A nanobody against an Adhaeribacter anti-sigma factor antagonist

The surface this nanobody covers is a mix of helix, strand and loop, with charged side chains lying near greasy ones. It belongs to an anti-sigma factor antagonist from Adhaeribacter, and the sequence shown may be a single domain of that protein. All structures and binding outcomes here are computed, and none has been checked by experiment.

Target: MKIETEKLENISIVKLYGELDASNAVKVDQTLSLLISEKPSQIWIDGTQINYISSAGLGVFLSHLQTLAEEKIELLFFGLNTKIKHVFAILGLDTLIPIVHSREEAETYIAIQPNADLQEEPRKEA

Starting nanobody: QVQLQESGGGLVQAGGSLRLSCAASGRTDSIQVMGWFRKAPGKEREFVAAIRLMYDRAYYADSVKGRFAFSRDNAKNTVYLQMNSLKPEDTAVYYCVAEPRNPIRIGTSEIYTYWGQGTQVTVSS

Numbering runs sequentially along each chain, with no antibody scheme. At the start, the binder's CDR2 loop gathers around target Lys72 and Glu74, while CDR3 reaches Thr95, Leu96 and Tyr109. Each variant is built on the best design so far, the working design, and compared with it. Mutations always refer to the binder.

The first variant, R105F, replaces a CDR3 arginine that only grazes target Ile112. It ranks worse and is set aside. The model cannot place it reliably on the target, and so light an original contact does little to explain why.

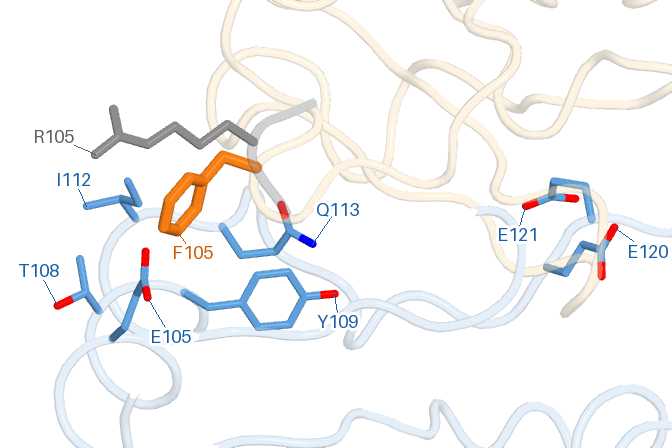
R105F near target Tyr109, Ile112 and Gln113, with the old side chain gray, the new one orange and target residues blue. In every panel, a dashed line is a polar contact in that particular model; some don't hold up in repeat predictions, and the text doesn't count them.

R57K changes a CDR2 arginine that forms a salt bridge with target Glu74. This variant is expected to be a stronger binder and becomes the working design. The pose shifts, and the lysine keeps the bridge, lies against Glu74 and hydrogen bonds to the target backbone at Ser41 and Lys72. Its compact charged tip may suit that cluster of oxygens better.

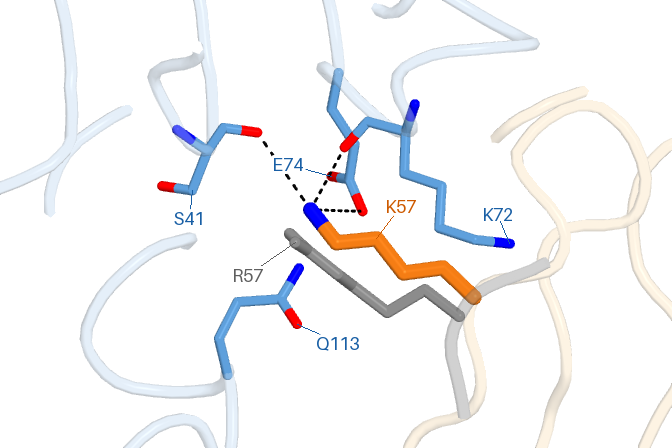
R57K with target Ser41, Lys72 and Glu74.

Next, A58I enlarges a CDR2 alanine that brushes target Leu118, and I104F replaces a CDR3 isoleucine resting on target Pro98, Val100 and Tyr109. The pair ranks about level and is not kept. Ile58 skims Gln119, Phe104 holds Val100 and Tyr109 without Pro98, and binder Tyr55 loses its backbone hydrogen bond to Lys72. The added bulk seems to buy little here.

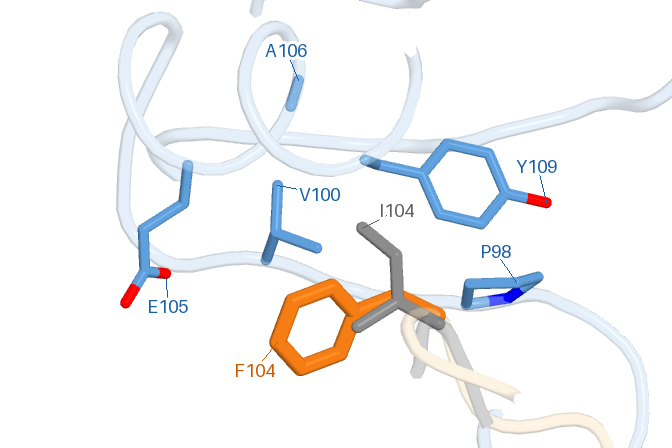
I104F with target Pro98, Val100 and Tyr109.

M54I swaps a CDR2 methionine that leans on target Leu65. The variant comes out far behind in the prediction, with no dependable docking position. Both residues are hydrophobic, so shape is the likely issue: methionine is slender and flexible, while isoleucine branches right beside the backbone.

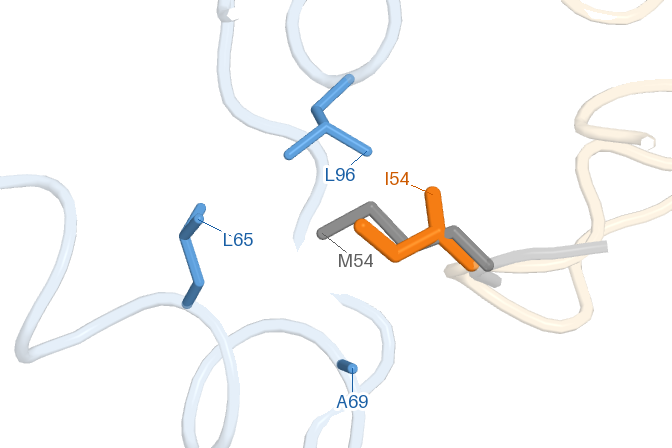
M54I with target Leu65, Ala69 and Leu96.

Four CDR3 mutations now arrive together: R101K, N102A, I104F and R105F. Beforehand, Arg101 forms a salt bridge with target Asp94, and Asn102 hydrogen bonds to the backbone of Thr95 and Leu96 while touching Pro98. Ile104 sits on Pro98, Val100 and Tyr109, and Arg105 on Ile112. The combination ranks better, and all four are carried forward.

In the shifted pose, Lys101 only brushes Asp94 and Thr95. Ala102 keeps the backbone bond to Thr95 and nestles against Leu96 and Pro98. Phe104 meets target Val100, Ala106 and Tyr109, with a backbone bond to the last, while Phe105 covers Tyr109, Ile112 and Gln113. Binder Ile106 gains a backbone bond to Gln113. A greasier loop plausibly suits this hydrophobic patch, but no one mutation can take the credit, and R105F alone had ranked worse.

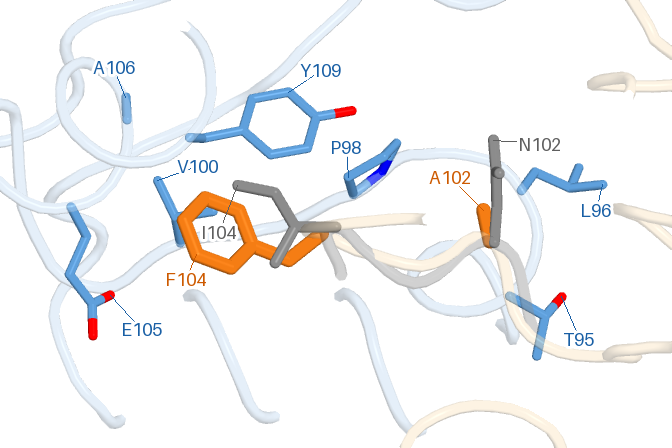
I104F and N102A with target Thr95, Leu96, Pro98, Val100 and Tyr109.

M54I is tried on this new background, where the methionine still contacts target Leu65. Again it ranks far worse and cannot be placed with confidence. The repeat supports the idea that this spot tolerates a branched side chain poorly.

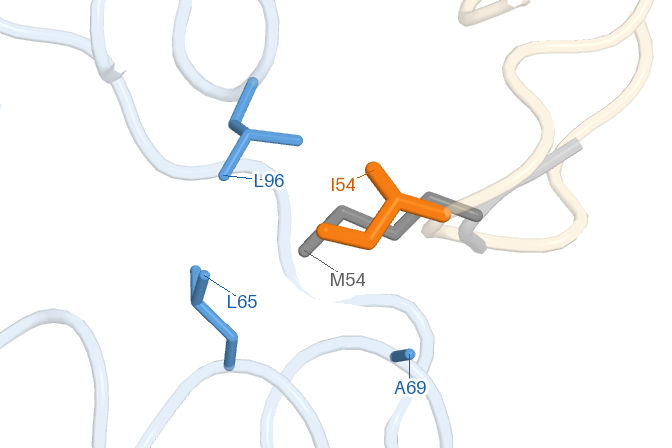
M54I on the updated design, with target Leu65, Ala69 and Leu96.

Q32N shortens a CDR1 glutamine at the fringe of target Thr95 and Leu96. It comes with D56F in CDR2, where the aspartate holds target Lys72 through a salt bridge and a backbone hydrogen bond. The result is expected to be a much weaker binder, and no convincing complex emerges. Losing the charge partner for Lys72 is the obvious suspect, though the two mutations are not separated.

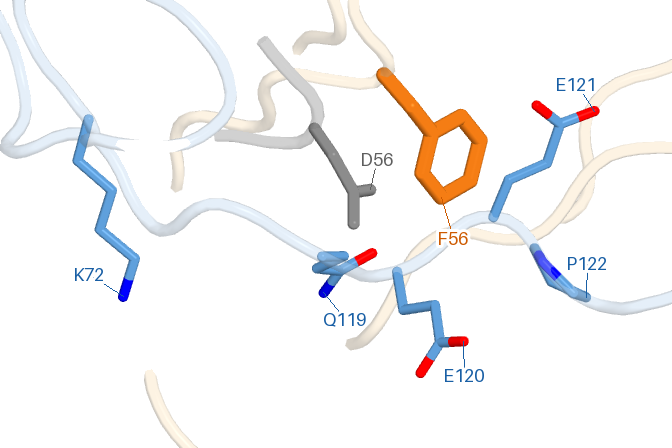
D56F with target Lys72, Gln119 and Glu120.

Y55L and Y59L replace two CDR2 tyrosines. Tyr55 spreads over target Leu68, Ala69 and Lys72 through Glu74, with hydrogen bonds involving the backbone at Lys72 and Leu75. Tyr59 hydrogen bonds to Glu74 and lies along Gln113, Asn115 and Ala116. The variant falls far behind in the prediction, without a settled pose. Leucine offers neither a flat ring nor a hydroxyl, which could matter at either site.

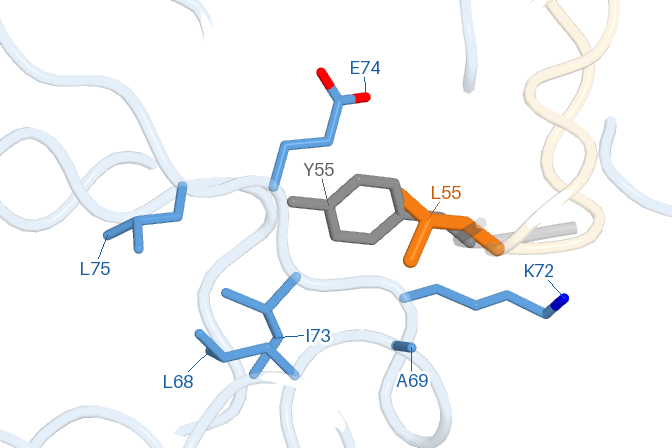
Y55L laid onto the earlier design's pose, with target Leu68, Ala69, Lys72 and Glu74.

G107T adds a side chain to a CDR3 glycine that skims target Gln113 and Pro114. It ranks worse. The threonine makes only glancing contact with Ile112 and Gln113. Binder Ala102 picks up target Ile97, but framework Phe47 leaves Pro114 and Ile106 loses its bond to Gln113. Glycine may allow a backbone shape that threonine resists.

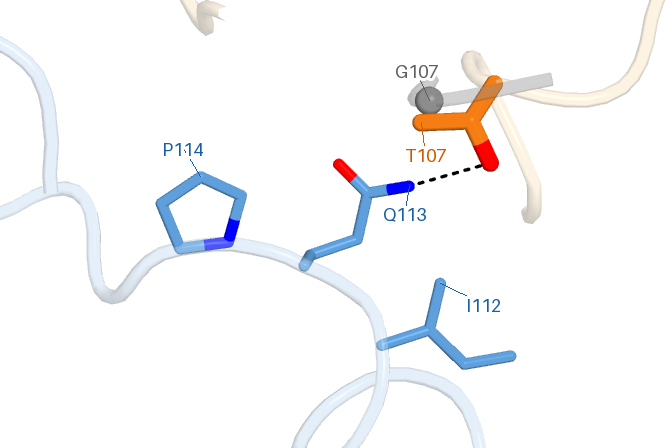
G107T with target Ile112, Gln113 and Pro114.

Its neighbor, binder Thr108, has no lasting contact with the target, and T108R puts a long, charged residue there. This variant comes out behind in the prediction. The arginine finds no partner either, and the bond from binder Ile106 to target Gln113 disappears, suggesting an indirect effect on the loop.

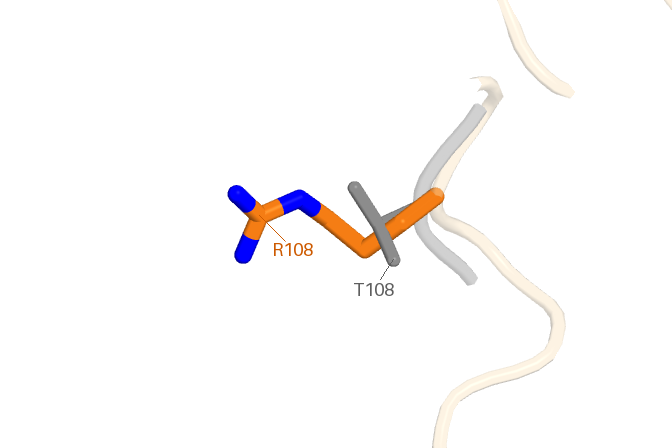
T108R, with no target residue close enough to be drawn.

K57E reverses the charge of the lysine that pairs with target Glu74 and bonds to the backbone of Ser41 and Lys72. Alongside it, Y59L removes the tyrosine that also bonds to Glu74. The variant ranks far worse, and its placement is uncertain. A glutamate would probably be repelled by Glu74, but the missing tyrosine could also account for the drop.

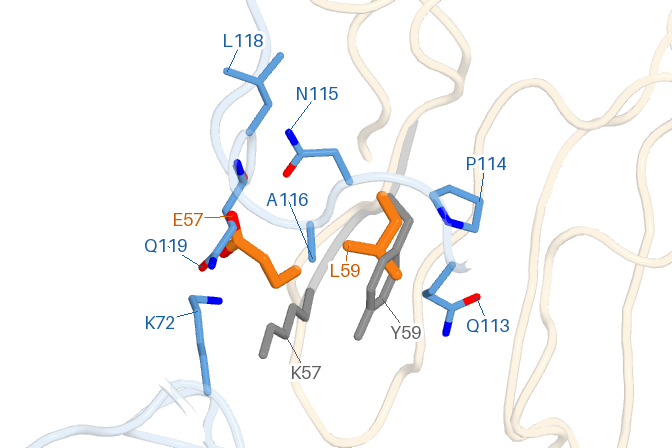
K57E and Y59L laid onto the earlier design's pose, with target Lys72, Gln113, Asn115 and Ala116.

P103G exchanges a CDR3 proline in light contact with target Pro98 and Tyr109. A much weaker binder is predicted. The glycine still brushes Pro98, but binder Phe105 lets go of Ile112 and Ile106 loses its bond to Gln113. The proline's rigid ring probably helps by holding its neighbors in position.

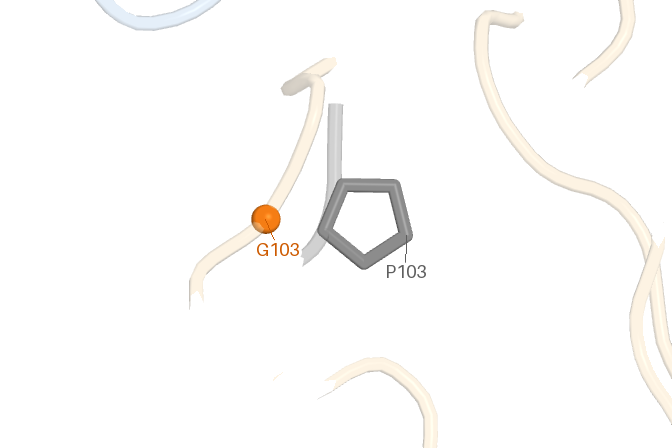
P103G, with no target residue near enough to appear.

A58V revisits the CDR2 alanine, now at the edge of target Asn115, Ala116 and Leu118. It ranks worse. The valine makes no persistent contact, and binder Arg52 no longer presses against Glu74. Branching here may nudge CDR2 without gaining anything, although the earlier variant containing isoleucine held level.

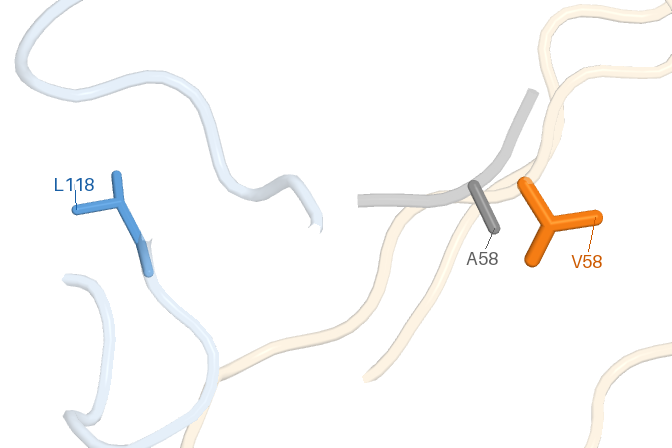
A58V with target Leu118.

Y59M changes only the tyrosine that bonds to target Glu74 and lines Gln113, Asn115 and Ala116. The prediction puts it far behind, with no trustworthy pose. This isolates the position, and suggests that a flexible hydrophobic chain cannot stand in for the ring and hydroxyl, consistent with both variants containing Y59L.

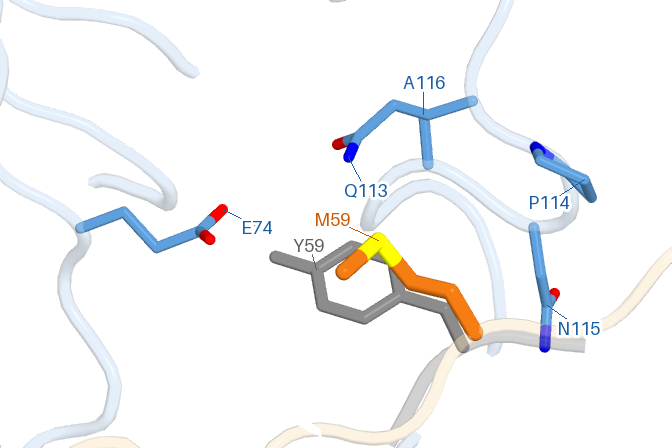
Y59M with target Glu74, Gln113, Asn115 and Ala116.

F105L trims the CDR3 phenylalanine covering target Tyr109, Ile112 and Gln113. It is expected to be a weaker binder and is not kept. Leucine retains Tyr109 and Ile112 but misses Gln113, while binder Lys57 gains contact with Ala116. In this setting the smaller side chain seems to cover the patch less fully.

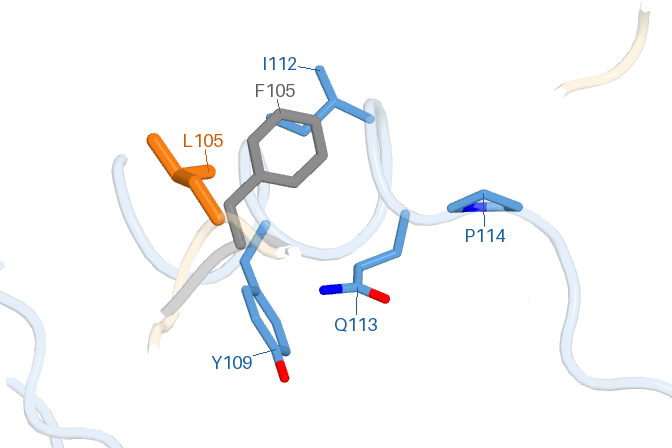
F105L with target Tyr109, Ile112 and Gln113.

R52K alters a CDR2 arginine that rests against target Glu74, forms a salt bridge with it and hydrogen bonds to Tyr109. It comes out ahead in the prediction and becomes the working design. Lysine keeps both interactions with Glu74 and gives up Tyr109, while binder Ala58 gains a backbone-to-backbone bond with target Asp117. The slimmer side chain may let CDR2 settle more comfortably.

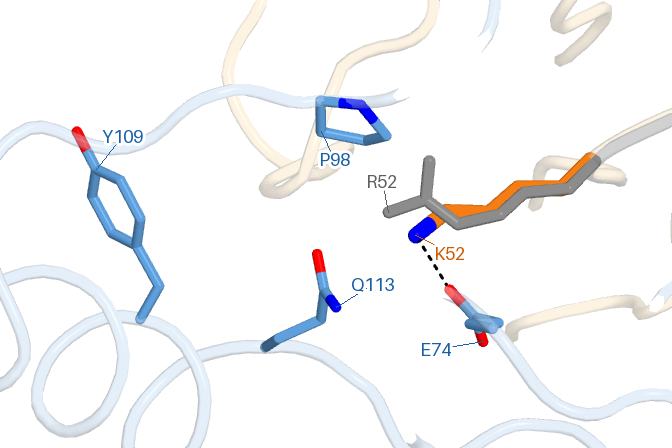
R52K with target Glu74 and Tyr109.

F105L is then paired with I106V. Phe105 still covers target Tyr109, Ile112 and Gln113, and Ile106 has its backbone bond to Gln113. The pair ranks better and is kept. This time Leu105 reaches all of those residues, and Val106 keeps the bond while adding contact with Pro114, although binder Phe104 leaves Val100. The two smaller side chains may fit well together. Because Lys52 is also new since F105L was tried alone, the gain cannot be assigned to valine.

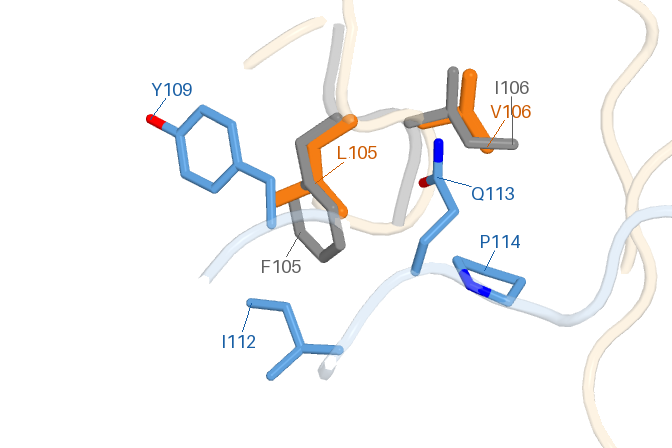
F105L and I106V with target Tyr109, Ile112, Gln113 and Pro114.

That variant is the best overall. It carries R52K, R57K, R101K, N102A, I104F, R105L and I106V, ranks far better than the start and has a confidently modeled interface.

Final nanobody: QVQLQESGGGLVQAGGSLRLSCAASGRTDSIQVMGWFRKAPGKEREFVAAIKLMYDKAYYADSVKGRFAFSRDNAKNTVYLQMNSLKPEDTAVYYCVAEPKAPFLVGTSEIYTYWGQGTQVTVSS

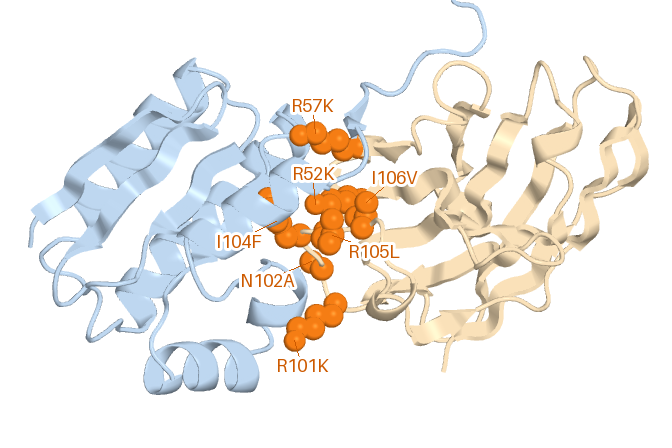
The final complex, with the target pale blue, the binder pale orange and side chains that differ from the start as orange spheres.

What the predictions favor is a CDR2 that answers the target's charges. Target Glu74 takes positive partners at binder positions 52 and 57, with lysine preferred over arginine at both, plus a hydrogen bond from Tyr59. Binder Asp56 pairs with target Lys72, Tyr55 lies across the stretch from Leu68 to Glu74, and flexible Met54 ends up against Leu96. A small alanine at 58 bonds through its backbone to target Asp117, and framework Phe47, Tyr60, Asp62 and Lys65 extend the interface along Pro114 to Asp117.

In CDR3, the models favor a mostly hydrophobic surface on a well-held loop. Binder Lys101 pairs with target Asp94, and Ala102 fits against Leu96 and Pro98. Phe104 sits among target Trp44, Leu76, Pro98, Ala106, Tyr109 and Ile110, with Leu105 and Val106 covering the adjoining surface out to Pro114. These residues were adopted in groups and are best treated that way. The backbone bond from binder 106 to target Gln113 is worth preserving, since variants that lose it rank worse.

The predictions argue against isoleucine at 54, valine at 58, replacing Tyr59, and disturbing Pro103, Gly107 or Thr108, even though those three hardly contact the target. With less certainty, because the mutations came in pairs, they also discourage removing Tyr55 or Asp56 and putting a negative charge at 57.